A nanobody against a bacterial Roadblock/LC7 domain

The nanobody covered a mostly helical surface of a bacterial Roadblock/LC7 domain-containing protein, where a tyrosine and a methionine lay among charged side chains. The structures and outcomes described here all came from computation, not measurement.

Target sequence: MIFQTVLDEIVQRAEGVLGVVIMGMDGIAIGEHIVDPSCSIQTVGIEYATAIKSIQNAAGSLSAGDVHEVIINTTSNVILLRLITPEYFVALAMTPDGNHGKARYLLRMAMPQLVEEFR

Starting nanobody: QVQLVESGGGLVQAGGSLRLSCAASGFTSDILITHWYRQAPGKEREWVAAIGSIDDIIHYADSVKGRFTISRDNAKNTVYLQMNSLKPEDTAVYYCNVEEFPDVFTVRTYWGQGTQVTVSA

Predicted structure:
Amino acid sequence: MIFQTVLDEIVQRAEGVLGVVIMGMDGIAIGEHIVDPSCSIQTVGIEYATAIKSIQNAAGSLSAGDVHEVIINTTSNVILLRLITPEYFVALAMTPDGNHGKARYLLRMAMPQLVEEFR
Amino acid sequence: QVQLVESGGGLVQAGGSLRLSCAASGFTSDILITHWYRQAPGKEREWVAAIGSIDDIIHYADSVKGRFTISRDNAKNTVYLQMNSLKPEDTAVYYCNVEEFPDVFTVRTYWGQGTQVTVSA
Repeated sequence: MIFQTVLDEIVQRAEGVLGVVIMGMDGIAIGEHIVDPSCSIQTVGIEYATAIKSIQNAAGSLSAGDVHEVIINTTSNVILLRLITPEYFVALAMTPDGNHGKARYLLRMAMPQLVEEFR
Repeated sequence: QVQLVESGGGLVQAGGSLRLSCAASGFTSDILITHWYRQAPGKEREWVAAIGSIDDIIHYADSVKGRFTISRDNAKNTVYLQMNSLKPEDTAVYYCNVEEFPDVFTVRTYWGQGTQVTVSA
């Protein structure tokens, strides 16, 4: 399955990844790769799906077009959220000292393959 | 200032080959993703292939796998798309797209003007 292959590549090539998931806005995961067993990446995805929906609603009200990505910096971690479609996204959790730039780059490398699977 | 110049398009018979070039200059970062997209008349723009500047990661759309090869010449700052076994359905304007990563939070996106590829039966 291309989803798992993409996630495995990201984890293999980016330092500091705690976990990554492809998830629908309904909270159902369709692929994941957990690096740190204490990382609840599905819970992270479910919680931030609500935030993404709110951001999409705001973008709609402002006629801003589609939301592509959301980046959340916290004391404990960095969360990269990248929309594949309006209904599906990638959530990637990293340590604060992880290579966020490379992870973001890898997510963008993967997007055309992921988008193709949902067309 | 950033410049993208596509070249290599033209008219070719089915089964033929063309090589497209995307010559790039003016980037402030070595971290780049170069894509090829194409758009046939009356259709939406379609992704074709991608090559990253880090780790030489290469991805292809299913419709071109085994026929197209993307490559990069770092000395010339040029990305190539070698298109073999061309079919009439490959007829489109081909666009070079570059995403530049100057820092952790910034992505800059650049599009070329496109080069026409026409494949006759």

Numbering runs sequentially along each chain, without an antibody scheme. The target's Y105, R108 and M109 formed the middle of the site, with E9, R13, H100, K102, R104, P112 and Q113 around them. Each mutant was made from, and compared with, the best design so far, called the template.

The first mutant combined G52Q in CDR2 with F101Y in CDR3 and was predicted to bind far less avidly than the template. The glycine had only grazed the target's Y105 and M109, while the phenylalanine had rested against Y105 and R108. No reliable complex emerged, and this pair alone could not show which mutation was responsible.

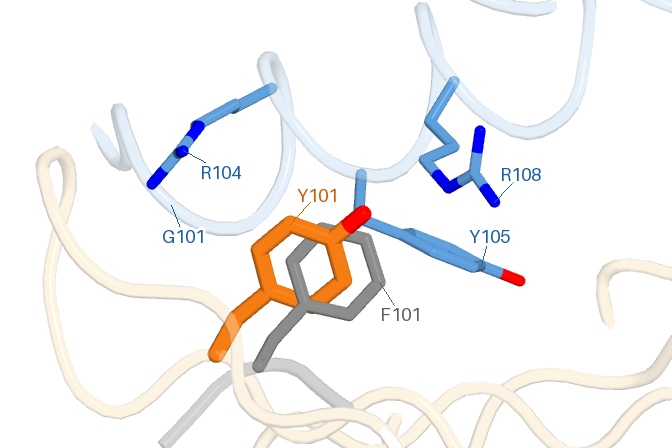
F101Y near target G101, R104, Y105 and R108, with the old side chain gray, the new one orange and target residues blue. Each close-up shows one of several predicted models, with close polar atoms joined by dashes; the text goes by what most predictions agree on, which may be fewer bonds.

For I33M in CDR1, the computed verdict was greatly reduced binding. The isoleucine had nestled against the target's Y105, R108 and M109, and with methionine the binder could not be placed with confidence. Since both are hydrophobic, the compact, branched shape probably mattered.

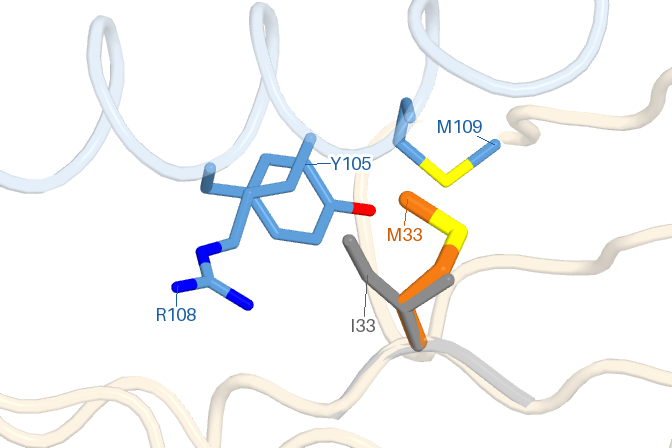
I33M overlaid on the template's pose, with target Y105, R108 and M109.

F101Y on its own performed far worse than the template in the prediction, giving no dependable pose. One added hydroxyl was therefore enough, perhaps because it was poorly accommodated where the ring met the target's Y105 and R108.

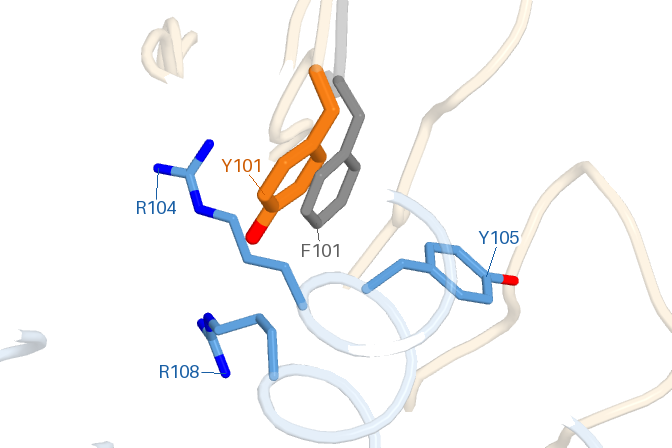
F101Y with target R104, Y105 and R108.

G52Y behaved in the model as a severely compromised binder. A large ring might have extended the glycine's slight contact with the target's Y105 and M109, but the binding mode became uncertain, suggesting there was no room for it.

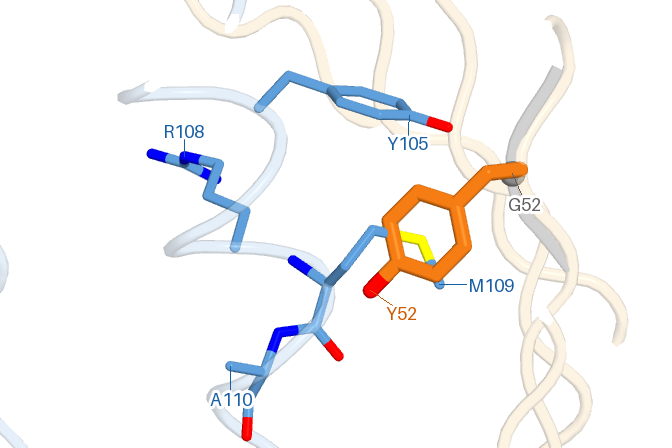
G52Y overlaid on the template's pose, with target Y105, R108, M109 and A110.

The CDR2 double mutant G52D, D56N was expected to show much weaker binding than the template. The binder's D56 had made no lasting contact, and no convincing complex was found. A carboxylate beside the target's Y105 and M109 was the likelier culprit, although the mutations were not separated.

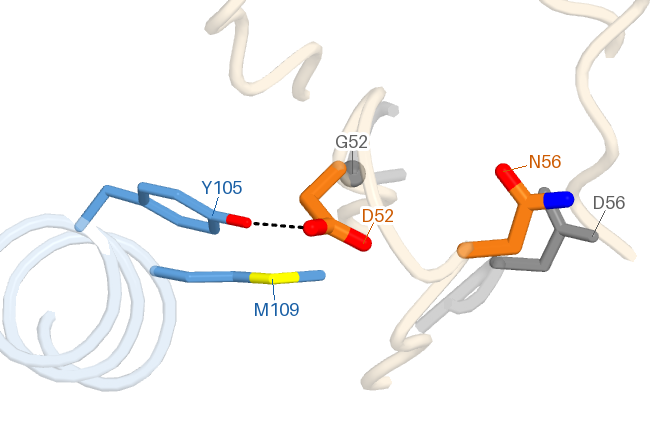
G52D and D56N with target Y105 and M109.

With H59N in CDR2 and F101I in CDR3, the binder was predicted to bind less avidly. Asparagine kept the histidine's hydrogen bonds to the target's Q113 and M109 backbone, but lost the bond to E9 and the packing against M109. Isoleucine merely brushed the target's R104, Y105 and R108. The binder's D55 also lost its salt bridge to target R13, and its F105 a backbone hydrogen bond to target R104. Either smaller side chain could have loosened the fit.

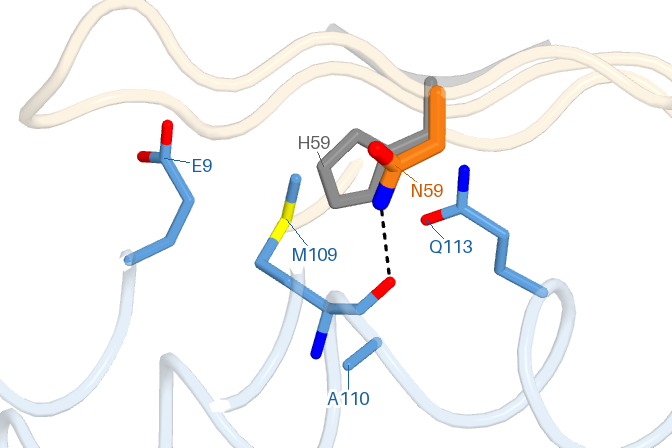
H59N with target E9, M109, A110 and Q113.

The computed verdict on G52E was sharply reduced binding, with no trustworthy pose. Glutamate presumably brought both bulk and an unpaired charge into the narrow space by the target's Y105 and M109.

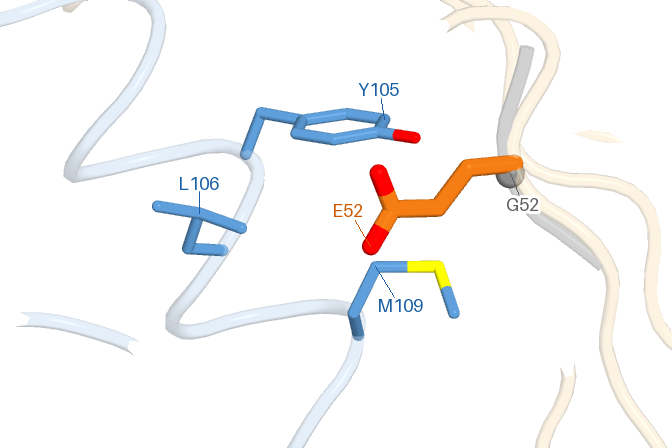
G52E overlaid on the template's pose, with target Y105, L106 and M109.

The V104E form, altered in CDR3, was modelled as performing better than the template. Valine had leaned on the target's H100 and G101. Glutamate instead hydrogen-bonded to H100 and kept the backbone hydrogen bond to target R104, so a polar partner seemed to suit this basic edge. The binder's D62 also no longer sat near the like-charged target E116. This mutant became the template.

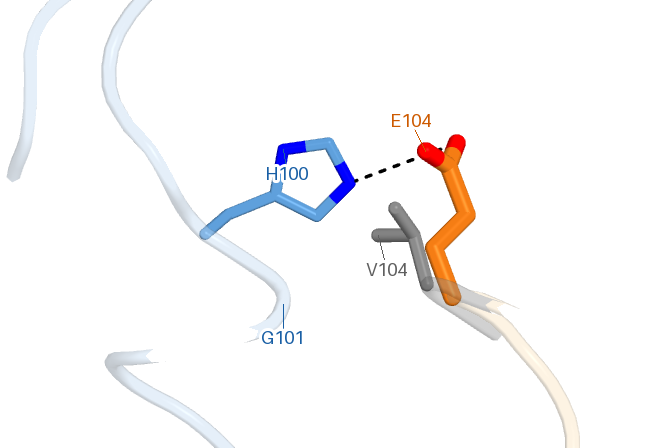
V104E with target H100 and G101.

G52F behaved as a badly compromised binder in the calculation and had no well-defined placement. Even a wholly nonpolar ring was not tolerated beside the target's Y105 and M109, which pointed to size more than polarity.

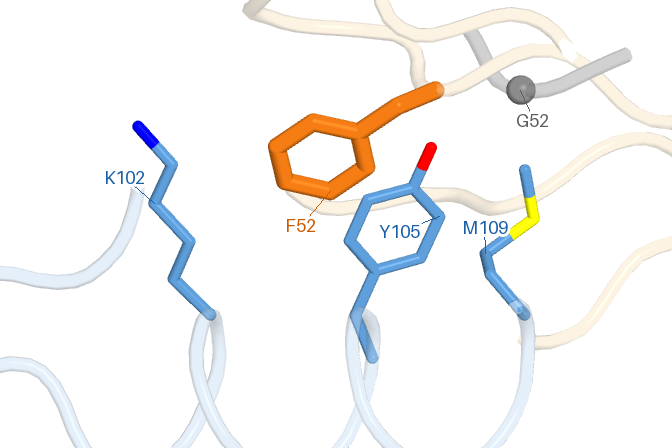
G52F with target K102, Y105 and M109.

F101Y, now alongside V104E, was expected to show far weaker binding than the template. This time a complex formed, with the ring against the target's R104 and R108 but off Y105. The binder's D103 gained a backbone hydrogen bond to target R104, but its H35, W47 and H59 lost contact with target P112, Q113 and E9, respectively, and its D62 again neared target E116. The hydroxyl apparently shifted the whole binder.

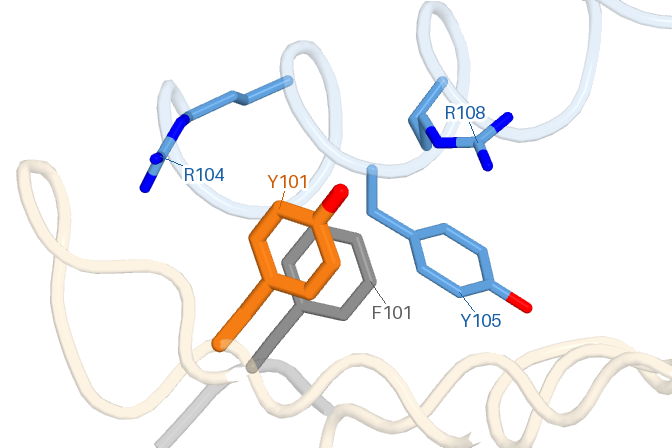
F101Y with target R104, Y105 and R108.

The binder with I33K was predicted to bind much less avidly and found no reliable orientation. Like methionine, lysine lacks isoleucine's branching, and it would also have put a positive charge between the target's Y105, M109 and the already positive R108.

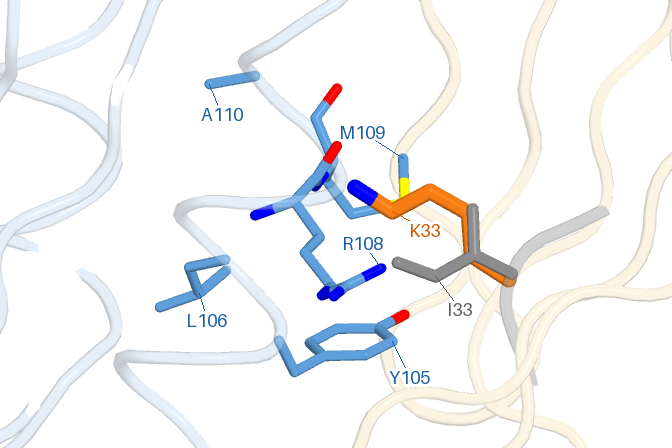
I33K overlaid on the template's pose, with target Y105, L106, R108, M109 and A110.

For I57M in CDR2, the computed verdict was essentially unchanged binding. Methionine kept isoleucine's packing against the target's E9, R13 and M109 and also reached L106, while the binder's E104 settled against target G101. The added contacts brought no clear benefit, and the template kept isoleucine.

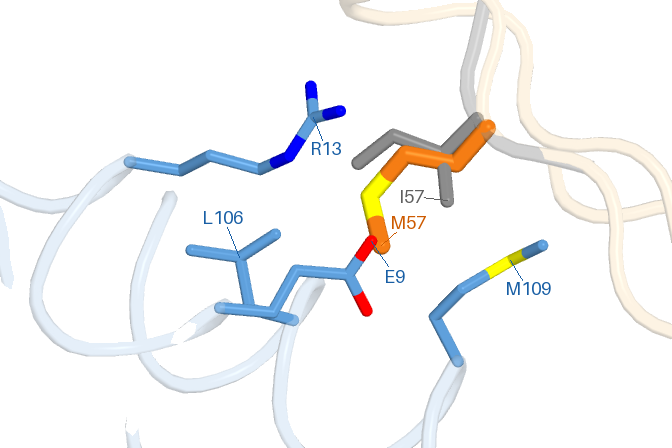
I57M with target E9, R13, L106 and M109.

The form carrying L32D in CDR1 and D55H in CDR2 performed far worse in the prediction, without a credible complex. In the template, the leucine had only skimmed the target's Y105, and the aspartate R13 and K102. Removing an acid near those basic residues could have hurt, as could charging a hydrophobic position in CDR1.

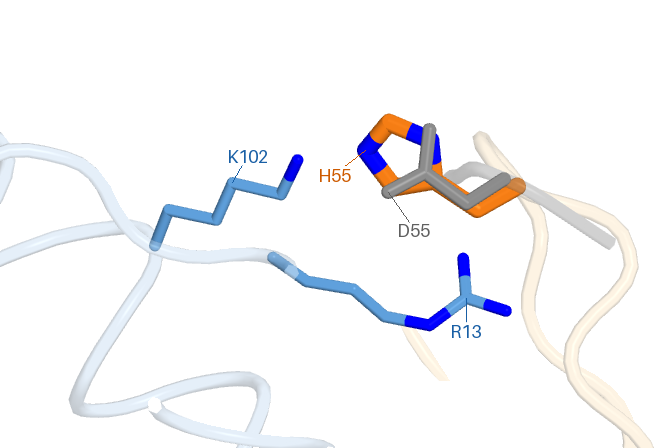
D55H overlaid on the template's pose, with target R13 and K102.

E99Y in CDR3 behaved in the model as a heavily compromised binder. The glutamate had formed a salt bridge with the target's R108, which a bulky, neutral tyrosine could not replace. That probably explained why the pose became uncertain.

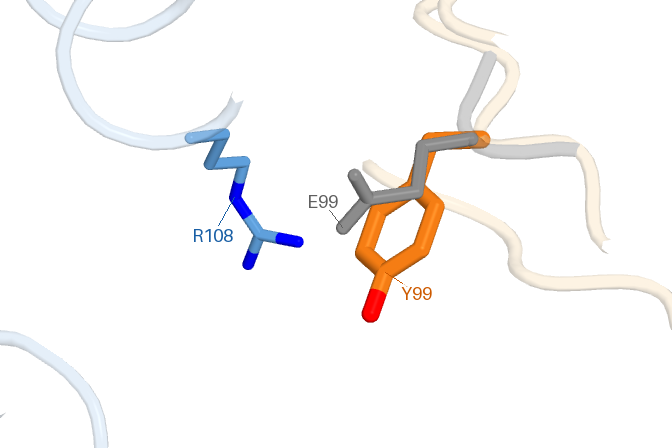
E99Y overlaid on the template's pose, with target R108.

The I57L mutant was expected to show stronger binding than the template. Leucine lay against the same target residues as isoleucine, E9, R13 and M109, so the contacts did not explain the gain, though the shifted branch may have fitted more comfortably. It joined V104E in the template.

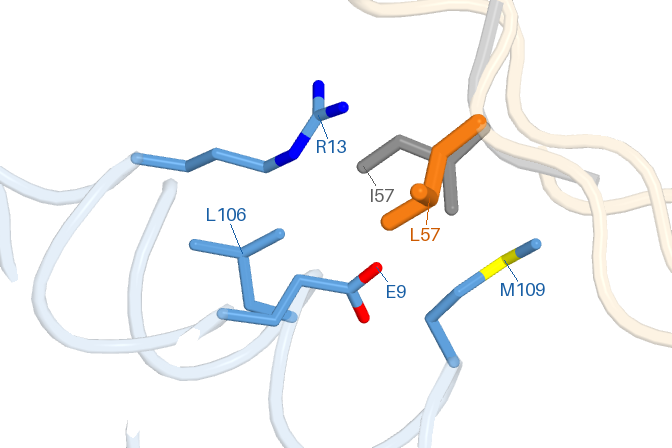
I57L with target E9, R13, L106 and M109.

With G52Q alone, the binder was predicted to bind far less avidly, and its placement was unresolved. A neutral, flexible side chain thus fared like the acids and rings beside the target's Y105 and M109. Lack of space, or a backbone shape needing glycine, would account for them all.

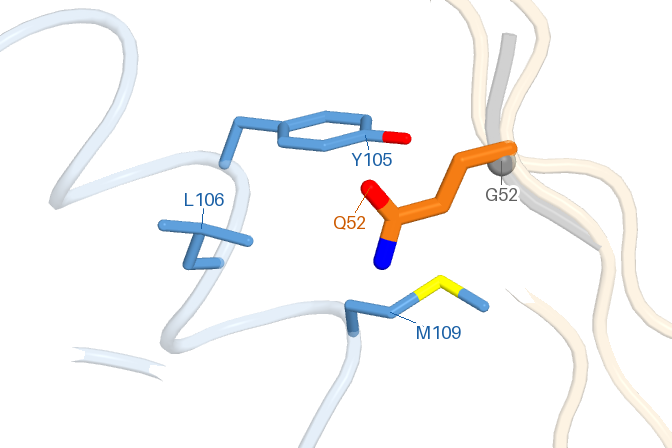
G52Q overlaid on the template's pose, with target Y105, L106 and M109.

The computed verdict on S53T in CDR2 with P102I in CDR3 was improved binding. Threonine kept the serine's backbone hydrogen bond to the target's Y105, and neither proline nor isoleucine made a persistent contact. The binder's D55 now packed against target R13, although its framework E46 approached the like-charged target E116. A subtle adjustment of the loops was plausible, but neither mutation could be credited alone. Both were carried forward.

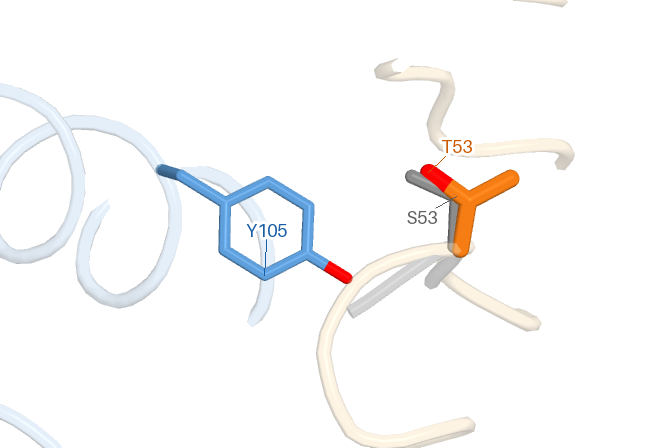
S53T with target Y105.

The D103W form, altered in CDR3, was modelled as performing worse than the template. Aspartate had lightly touched the target's R104, whereas tryptophan found no stable partner, and the binder's D55 lost its packing against target R13. The ring seemed to offer nothing in return for removing a negative charge near an arginine.

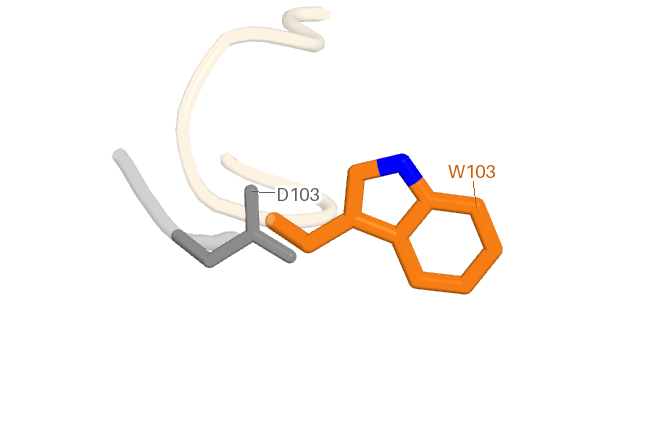
D103W, with no target residue close enough to be drawn.

The best design carried S53T, I57L, P102I and V104E. It was predicted to bind far better than the starting nanobody, with a confidently modelled interface.

Final nanobody: QVQLVESGGGLVQAGGSLRLSCAASGFTSDILITHWYRQAPGKEREWVAAIGTIDDLIHYADSVKGRFTISRDNAKNTVYLQMNSLKPEDTAVYYCNVEEFIDEFTVRTYWGQGTQVTVSA

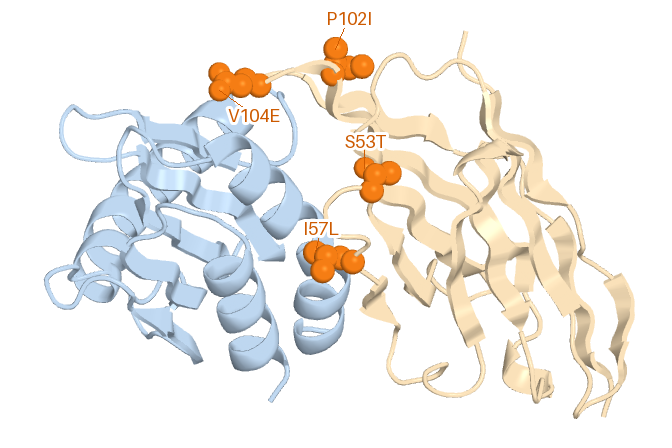
The final complex, with the target pale blue, the binder pale orange and side chains differing from the start as orange spheres.

Overall, the predictions favored a close-fitting hydrophobic center on the target's Y105, R108 and M109, supplied by the binder's I33 and F101, with glycine at 52 and leucine at 57. Around it they favored complementary polar groups, with the binder's E99 pairing with target R108, E104 with H100, and H59 with E9 and Q113. Acids at binder positions 55 and 103, near the target's basic residues, also looked worth keeping, as did T53 with I102, although the evidence for 55, 59, 53 and 102 came only from double mutants. The predictions argued against every replacement tried at binder position 52, long unbranched side chains at 33, and bulky aromatics at 99 or 103, and they disfavored even an added hydroxyl at 101.